Scientist: The target is an HTH cro/C1-type domain-containing protein from Actinomyces, possibly just one domain of it, and the starting design is a 92-residue minibinder.

Target: MSEGDGAVRSGEFKTWRERLGLTISTMAALLGVSETTVKAWDKGRHRIPVGAAEEVELLRAYTRRCVDAVVDAATQAETPMVLVWHLTEEMPPGPARTLGATWWRAVAAAAQERVSGIAIGYAAELDEVTGSRDRTLSEAIGPSVLPPPK

Starting design: SEDDALDEFFFQLIFQQFLFPPPSKKTPEEVEKMIEILAERLSRYVSERQVKTAVIVLRSVLKHVYGYSDEEAEEFVEEFLRLLEEYRRRYQ

Predicted structure:
């Protein structure tokens, strides 16, 4: 039996899953395994297969590119802000929703580390930073991005 | 200003619409389709300042997430703006 099948340590797997802000449920879905399997990997009960470790590396690289994009856009903004959500179901439809609200908050935090002037918040909180009282950020964004219902 | 800050957050959801799970590479046809959808949706609802913000976000995603060169990203931005104007005329 090849030792390469479980070479990645459980502590490293859990560290990167948490660093990426991926829940056990989301990680299980992304990797095509059960939540029980991800829990076992987290706890050190089973070795991490090479294929799963490679997919985590792909997720790390993708997340870094997303952070780079947020940073690039933020440095061009006069008042840089990153809107985040508490729950995944509150996010608009799209690829970021697939990775979840905790992942997006991890992206926001990483971007803020590089551009300290970024304000991170929920829509209502960022309305306070902008000083706008005419409408919330959610109200301004939602109708403009989503197609009308049929 | 307050309008500028609101406009910049207006398009963070657009940023998320362009994000895809790995692998990050997209064919030019896939990118053109996404740009067309974005242009159509923004044509009805956004000011010229919001368009400027959308261009900044679009350019950043094309370069950093999809890995296009500066020149390739500008070509896609130009196509986005052309489609936006076309849809605006259609809806007037």
């Amino acid at each position: 039996m090849s030792e390469g099948d479980g070479a990645v340590r459980s502590g490293e797997f859990k560290t990167w899953r948490e660093r990426l802000g991926l829940t056990i449920s989301t990680m299980a879905a992304l990797l095509g395994v059960s939540e029980t399997t991800v829990k076992a990997w987290d706890k050190g009960r089973h070795r991490i297969p090479v294929g799963a470790a490679e997919e985590v590396e792909l997720l790390r690289a993708y997340t870094r590119r997303c952070v780079d994009a947020v940073v690039d856009a933020a440095t061009q903004a006069e008042t840089p802000m990153v809107l985040v959500w508490h729950l995944t179901e509150e996010m608009p439809p799209g690829p970021a929703r697939t990775l979840g609200a905790t992942w997006w908050r991890a992206v926001a935090a990483a971007a803020q580390e590089r551009v300290s002037g970024i304000a991170i918040g929920y829509a209502a909180e960022l309305d306070e930073v902008t000083g706008s009282r005419d409408r919330t950020l959610s109200e301004a964004i939602g109708p403009s991005v989503l197609p009308p219902p049929k | 200003s307050e309008d500028d800050a609101l406009d910049e957050f207006f398009f963070q959801l657009i940023f998320q619409q362009f994000l895809f799970p790995p692998p990050s590479k997209k064919t030019p046809e896939e990118v053109e389709k996404m740009i067309e959808i974005l242009a159509e949706r923004l044509s009805r609802y956004v000011s010229e300042r919001q368009v400027k913000t959308a261009v900044i976000v679009l350019r950043s995603v094309l370069k950093h997430v999809y890995g296009y060169s500066d020149e390739e990203a500008e070509e896609f931005v130009e196509e986005f703006l052309r489609l936006l104007e076309e849809y605006r005329r259609r809806y007037q």

How does the binder sit?

Colleague: All the structures and binding effects here are predictions, with nothing made or measured. The binder's first helix rests Phe9 against target Pro80, Met81 and Val82, and Phe15 against target Ala69, Val70 and Trp104. The following loop reaches target Tyr62 and Pro95, while the third helix hydrogen-bonds to target Asp72 through Ser60 and His64. This design is our initial reference.

Scientist: What about Glu2→Asp/Glu8→Ala/Gln16→Met in the first helix? Neither glutamate has a steady partner, and Gln16 only grazes the target around Trp85 and Trp104.

Colleague: The modelled interface improves greatly, making this the reference. The binder repositions, with Ala8 against target Met81, Met16 against target Trp85, Ala96 and Trp104, and Asp2 just skimming the surface. Binder Leu19 also reaches target Trp104. Better nonpolar packing probably helps, though the three mutations share the credit.

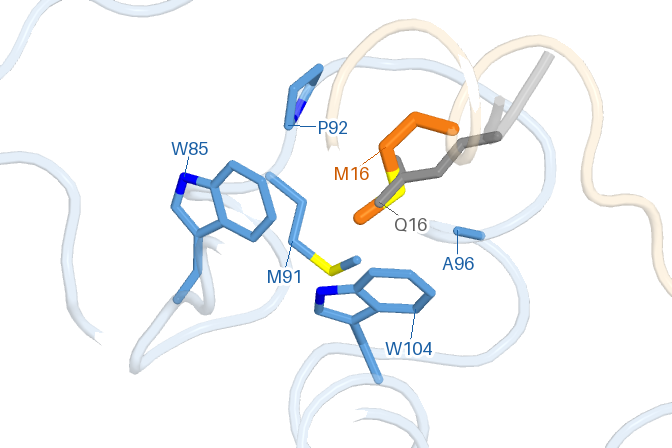
Gln16→Met near target Trp85, Ala96 and Trp104, with the old side chain gray, the new one orange and target residues blue. Each close-up shows one of several predicted models, with close polar atoms joined by dashes; the text follows the consensus of the predictions, so the two can differ.

Scientist: And Arg59→Lys, in the third helix? The arginine only brushes target Gln76.

Colleague: Predicted affinity is lower. Lys59 has no steady partner, and the binder shifts, losing packing elsewhere, including Met16 against target Trp104. The local contacts don't explain why so mild a swap does that.

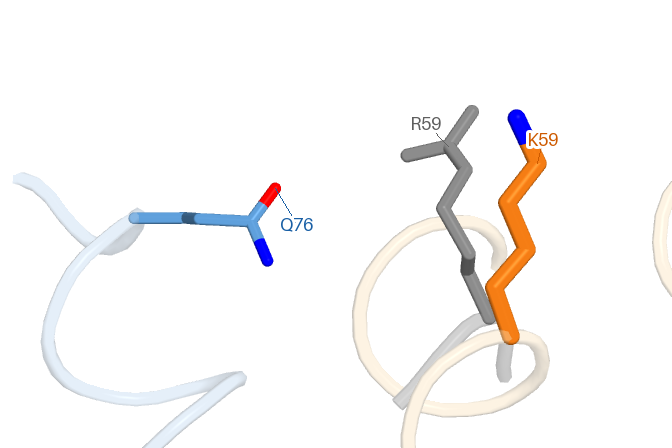
Arg59→Lys beside target Gln76.

Scientist: Consider Ala8→Leu/Leu19→Lys/His64→Arg. Ala8 touches target Met81, loop residue Leu19 meets target Cys66 and Trp104, and His64 lies on target Asp68 and Ala69 while hydrogen-bonding to Asp72.

Colleague: That variant falls far behind in the prediction, with no reliable binding arrangement to inspect. Putting lysine's charge against a nonpolar patch could be costly, but any of the three might be responsible.

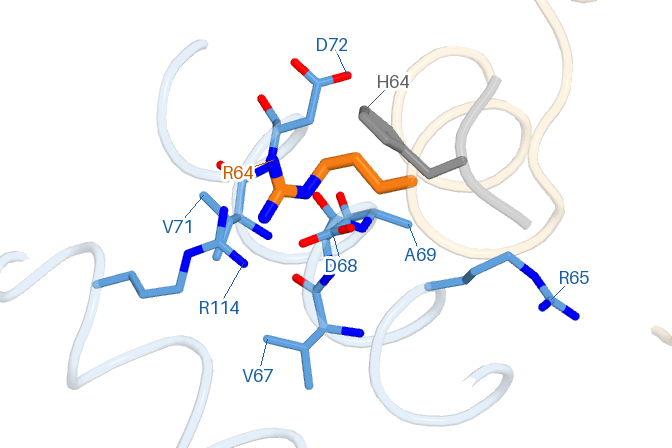
His64→Arg near target Asp68, Ala69 and Asp72, with the variant superimposed on the earlier pose.

Scientist: How does Ala5→Ile/His64→Leu fare? Ala5 is just within reach of target Leu126 and Thr130, and His64 has that bond to target Asp72.

Colleague: It is expected to be a much weaker binder. The pose moves and Ile5 finds no lasting contact. Leu64 still touches target Ala69 and Asp72 but cannot hydrogen-bond through its side chain, which plausibly contributes.

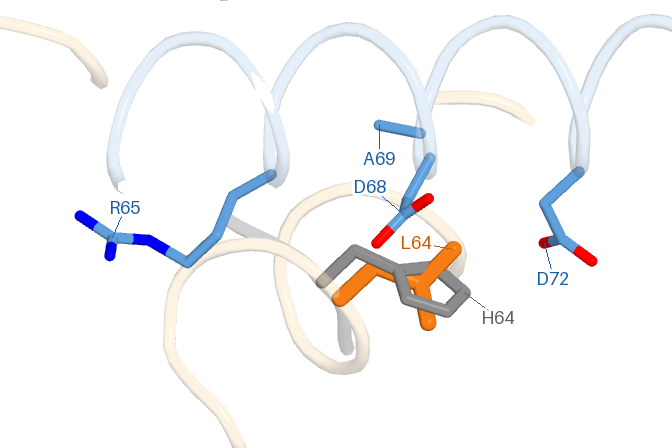
His64→Leu beside target Asp68, Ala69 and Asp72.

Scientist: What does Phe15→Tyr do? That ring sits against target Ala69, Val70 and Trp104.

Colleague: It comes out ahead in the prediction and becomes the reference. Tyr15 keeps target Val70 and Trp104, though not Ala69. The site evidently accommodates the hydroxyl, but no new hydrogen bond appears to explain the gain.

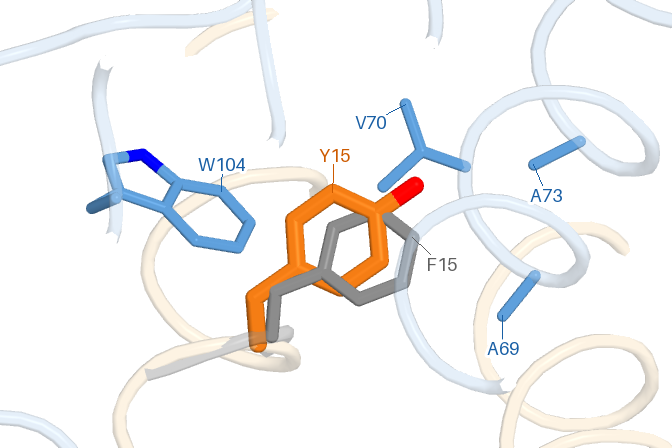
Phe15→Tyr among target Ala69, Val70, Ala73 and Trp104.

Scientist: Take Ala8→Leu/Phe9→Leu/Gln12→Leu. Ala8 meets target Met81, and Phe9 now meets target Ile141. Gln12 touches target Trp85 and Leu83, hydrogen-bonding to the latter's backbone.

Colleague: The modelled interface deteriorates sharply. The binder is displaced, putting Leu8 on target Ala73 and Ala77, Leu9 on target Met81 and Leu12 on target Val70, while Tyr15 loses both partners. Leucine cannot replace glutamine's bond to the target strand, which may have helped align the helix.

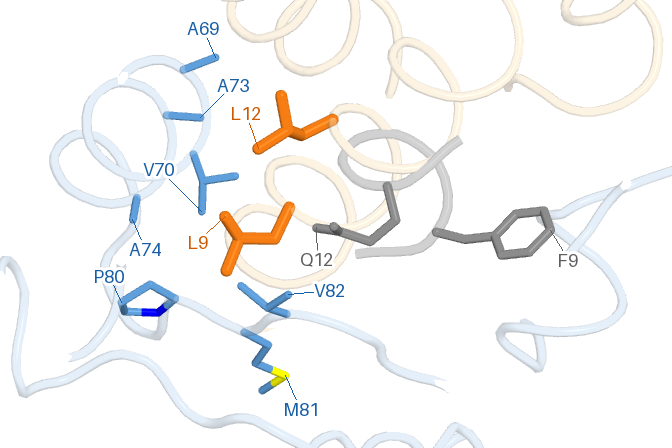
Phe9→Leu and Gln12→Leu near target Val70 and Met81, with the old binder superimposed on the new pose.

Scientist: And Gln17→Tyr? The glutamine makes only glancing contact with target Pro93 and Pro95.

Colleague: Predicted affinity is far lower. Tyr17 lies along the target's tail, from Leu146 to Pro149, and binder Lys26, Met34 and Ile37 also gain contacts with that tail. Binder Ser60 loses a hydrogen bond to the backbone of target Ala73. Perhaps the tail is drawn into an unfavorable arrangement; extra contacts alone don't ensure a better design.

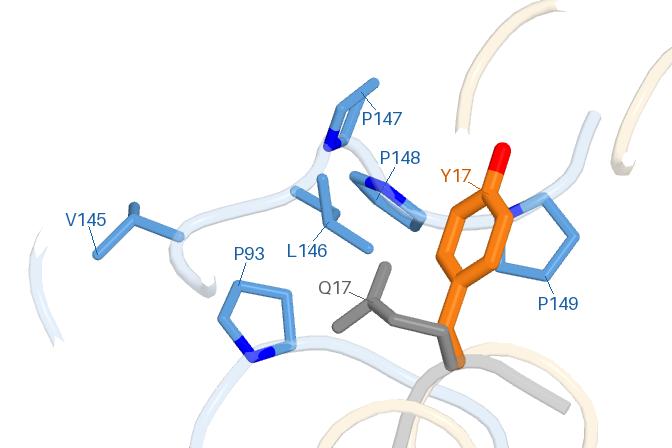
Gln17→Tyr beside target Pro93 and the stretch from Val145 to Pro149.

Scientist: What happens with Asp2→Arg/Gln12→Asn? Asp2 now hydrogen-bonds to target Ser132, and Gln12 to the backbone of target Leu83.

Colleague: This is expected to be a stronger binder, so it takes over as the reference. Arg2 forms a salt bridge with target Asp134. Asn12 hydrogen-bonds to the backbones of both target Met81 and Leu83, and touches Val82. The shorter amide seems well matched to the strand's edge, although the salt bridge could equally account for the gain. Elsewhere, binder Phe20 picks up target Leu146, and binder Tyr45 packs against target Glu139.

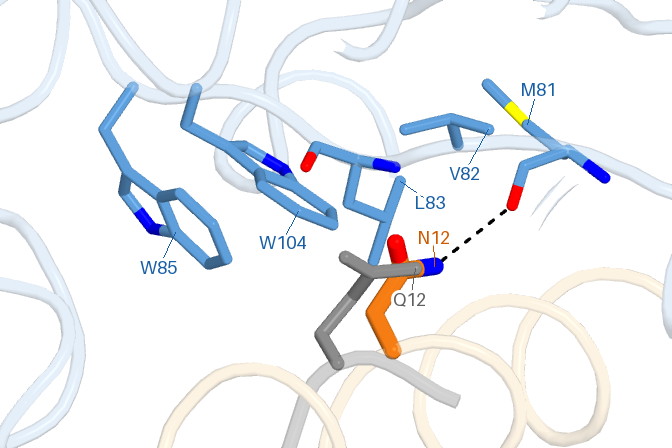
Gln12→Asn beside target Met81, Val82 and Leu83.

Scientist: Then Ala5→Lys/Asp7→Met/Phe20→Leu? Ala5 grazes target Leu126 and Thr130, and Asp7 sits near the like-charged target Glu78. Phe20 touches target Pro95 and Leu146, with a backbone hydrogen bond to target Tyr62.

Colleague: The variant comes out far behind in the prediction. In a shifted pose, Lys5 meets target Met81 and Thr130, Met7 has no steady partner, and Leu20 keeps only the backbone bond. Lost ring packing may outweigh any relief of charge repulsion.

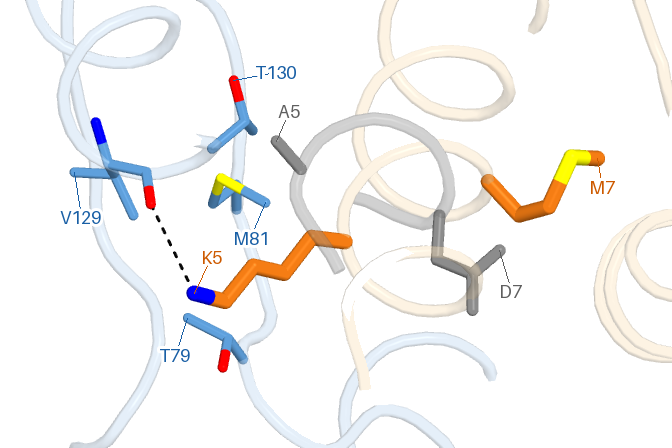
Ala5→Lys and Asp7→Met near target Met81 and Thr130, with the old binder superimposed on the new pose.

Scientist: What about Ala8→Ile alone? The alanine rests on target Met81.

Colleague: Predicted affinity drops steeply. Ile8 lands on target Leu83 as the binder moves, and binder Met16, Phe20 and Arg41 each lose a contact. Since this mutation stands alone, it suggests that the spot beside target Met81 has little room for a bulky, branched side chain.

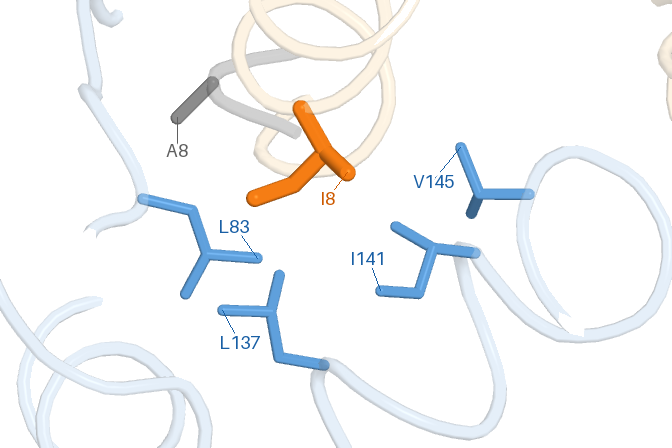
Ala8→Ile near target Leu83, Leu137 and Ile141, with the old binder superimposed on the new pose.

Scientist: How about Leu19→Ala/Ile56→Val? Leu19 covers target Cys66 and Trp104, and Ile56, in the third helix, meets target Ala73 and Gln76.

Colleague: The modelled interface deteriorates badly, and the pose changes. Val56 keeps both partners, whereas Ala19 loses its packing and has only a backbone hydrogen bond to target Tyr62. That makes the missing leucine the likelier cause.

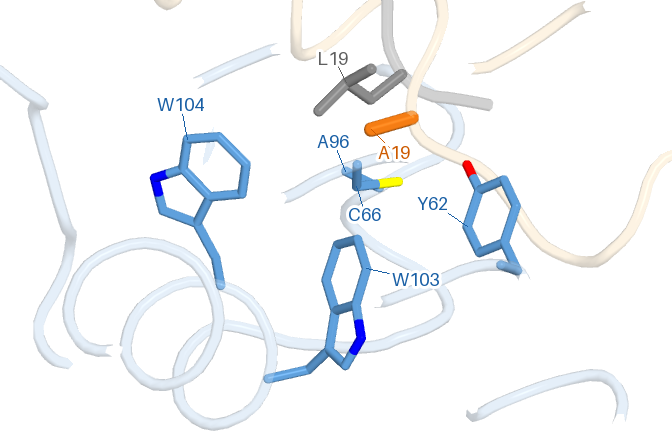
Leu19→Ala near target Tyr62, Cys66 and Trp104.

Scientist: Consider Tyr15→Asp/Tyr45→Ala/Arg49→Trp. Tyr15 sits on target Val70 and Trp104. Loop residue Tyr45 lies across target Thr136, Glu139 and Ala140, hydrogen-bonding to the glutamate, and Arg49 forms a salt bridge with target Glu78.

Colleague: A far weaker binder is expected. The pose shifts, and none of the replacements holds a steady contact. Two aromatic surfaces and a charge pair disappear together, so their separate costs are unknown.

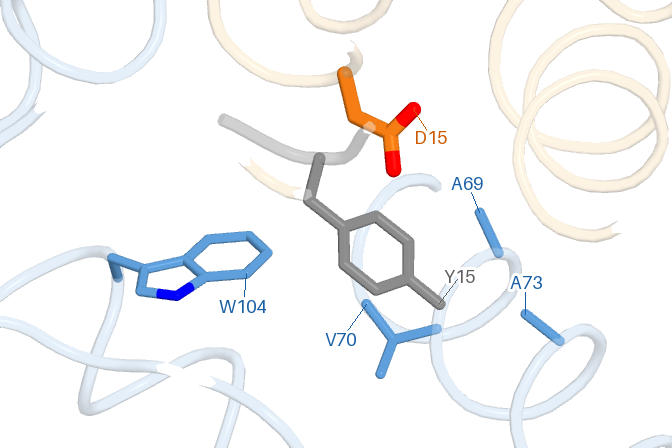
Tyr15→Asp near target Val70 and Trp104.

Scientist: And Ala5→Arg/Ala8→Ile? These alanines respectively skim target Leu126 and Thr130 and touch target Met81.

Colleague: This lands far behind the reference in the prediction. Arg5 finds no partner. Ile8 stays on target Met81, but the binder shifts and Phe20 loses target Leu146. The result fits the earlier suggestion of crowding at position 8.

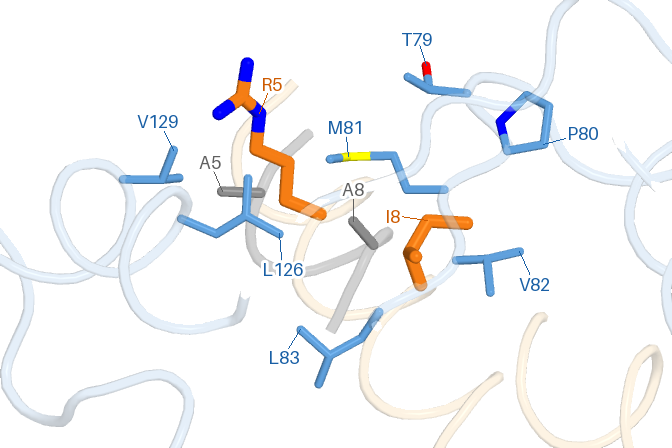
Ala5→Arg and Ala8→Ile near target Met81, Leu126 and Val129.

Scientist: What of Leu6→Ile/Phe9→Ile? Both original residues touch target Leu137, and Phe9 also meets target Ile141.

Colleague: Predicted affinity is essentially unchanged, and the reference stays. Ile6 loses steady contact, while Ile9 settles against target Leu83 and Leu126. Those alternative nonpolar partners may compensate, so a ring at position 9 seems dispensable.

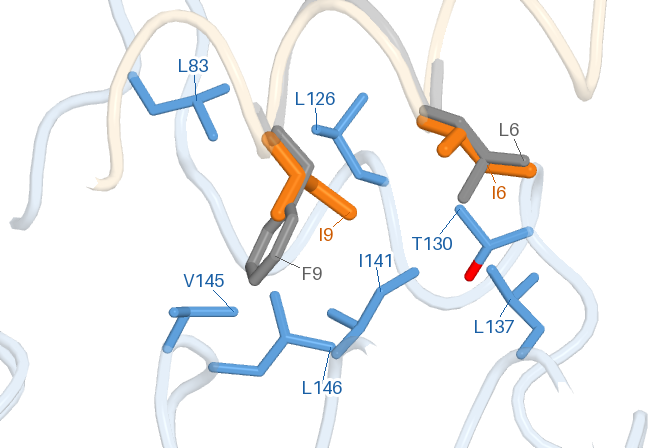
Phe9→Ile and Leu6→Ile near target Leu83, Leu126, Leu137 and Ile141.

Scientist: Take Phe9→Val/Phe20→Trp/Arg49→Trp. Phe9 contacts target Leu137 and Ile141, Phe20 contacts target Pro95 and Leu146, and Arg49 pairs with target Glu78.

Colleague: The modelled interface deteriorates substantially. Val9 retains only target Leu137. Trp20 keeps the backbone bond to target Tyr62 but moves its packing to target Pro147 and Pro148, and Trp49 has no steady partner. Thinner packing and the lost salt bridge could both matter.

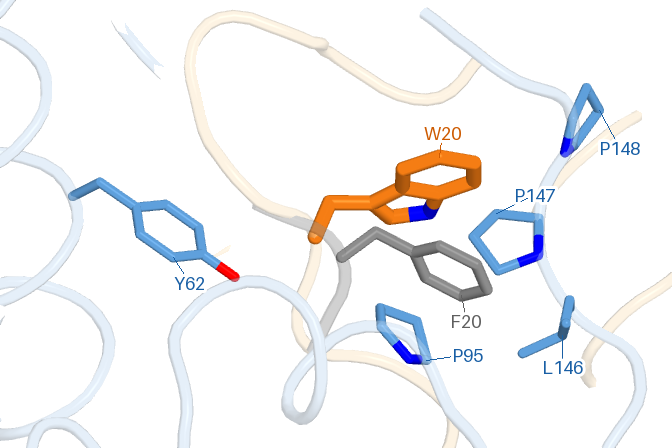
Phe20→Trp near target Pro95, Leu146, Pro147 and Pro148.

Scientist: What does Met16→Tyr do? The methionine nestles among target Trp85, Met91, Pro92, Ala96 and Trp104.

Colleague: Predicted affinity is much lower. Tyr16 keeps only target Trp104, and the binder moves, costing Gln17, Leu19 and Phe20 contacts too. A flexible methionine can probably follow this pocket's shape where a rigid ring with a polar tip cannot.

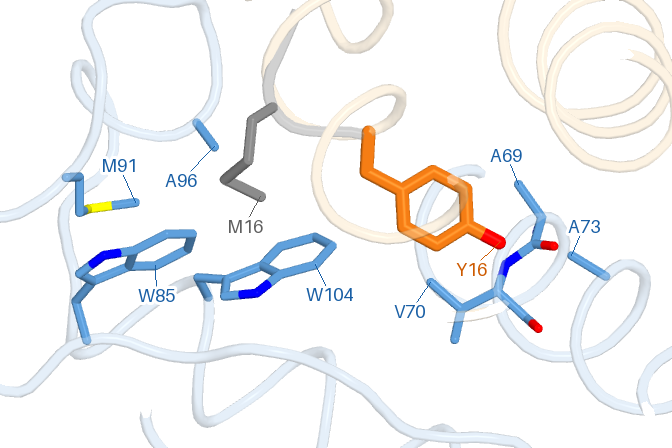
Met16→Tyr near target Trp85, Met91, Ala96 and Trp104.

Scientist: And Asn12→Met/Tyr45→His/His64→Ser? The original side chains hydrogen-bond to the target's strand, Glu139 and Asp72, respectively.

Colleague: The variant trails far behind in the prediction and has no dependable docked position. Methionine cannot reproduce the amide's paired bonds, and the other replacements have shorter reach. Disturbing three polar anchors at once may be too much.

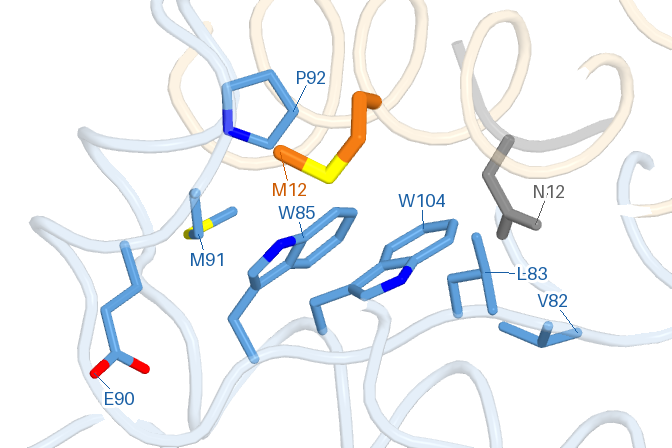
Asn12→Met near target Val82, Leu83 and Trp85, with the variant superimposed on the earlier pose.

Scientist: How does Leu6→Met/Tyr45→Phe/Arg49→Gly fare? Leu6 touches target Leu137, Tyr45 packs around and hydrogen-bonds to target Glu139, and Arg49 pairs with target Glu78.

Colleague: It is expected to be a much weaker binder. Met6 moves to target Thr130, Phe45 touches only target Glu139 without the hydrogen bond, and Gly49 has no steady contact. Several contacts with the target's tail also vanish. Losing both glutamate interactions probably hurts, and glycine may loosen the third helix.

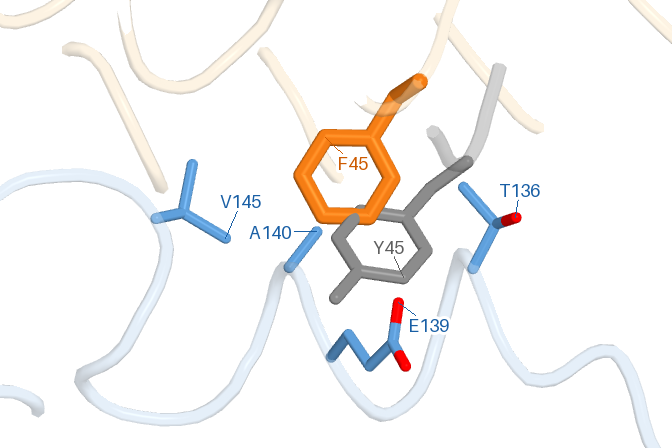
Tyr45→Phe beside target Thr136, Glu139 and Ala140.

Scientist: Which design is best overall?

Colleague: The reference carrying Glu2→Arg/Glu8→Ala/Gln12→Asn/Phe15→Tyr/Gln16→Met relative to the start. Its predicted affinity is far higher than the starting design's, and its interface is modelled with confidence.

Final design: SRDDALDAFFFNLIYMQFLFPPPSKKTPEEVEKMIEILAERLSRYVSERQVKTAVIVLRSVLKHVYGYSDEEAEEFVEEFLRLLEEYRRRYQ

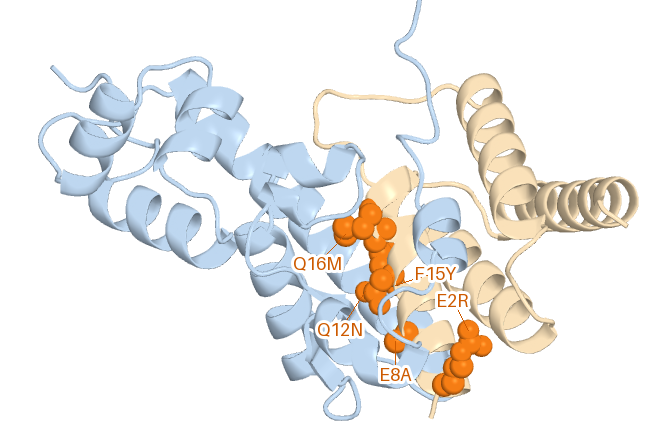
The whole final complex, with the target pale blue, the binder pale orange and side chains that differ from the start as orange spheres.

Scientist: So what does this target want from a binder?

Colleague: The predictions favor a closely fitted first helix: small alanine at 8 against target Met81, tyrosine at 15 against target Val70 and Trp104, and flexible methionine at 16 in the pocket between target Trp85 and Trp104. Single mutations support those choices. Position 9 is nonpolar but appears to have some latitude.

With less certainty, because these positions changed in groups, they favor asparagine at 12 to bond with the target strand, and Leu19 and Phe20 for nonpolar packing from the loop. Around that core, binder Arg2, Tyr45, Arg49 and His64 complement the target's acidic Asp134, Glu139, Glu78 and Asp72, respectively.

They disfavor bulk at position 8, tyrosine at 16 or 17, lysine in place of Arg59, and combinations that strip away those polar anchors or put charge into the nonpolar patch around target Trp104.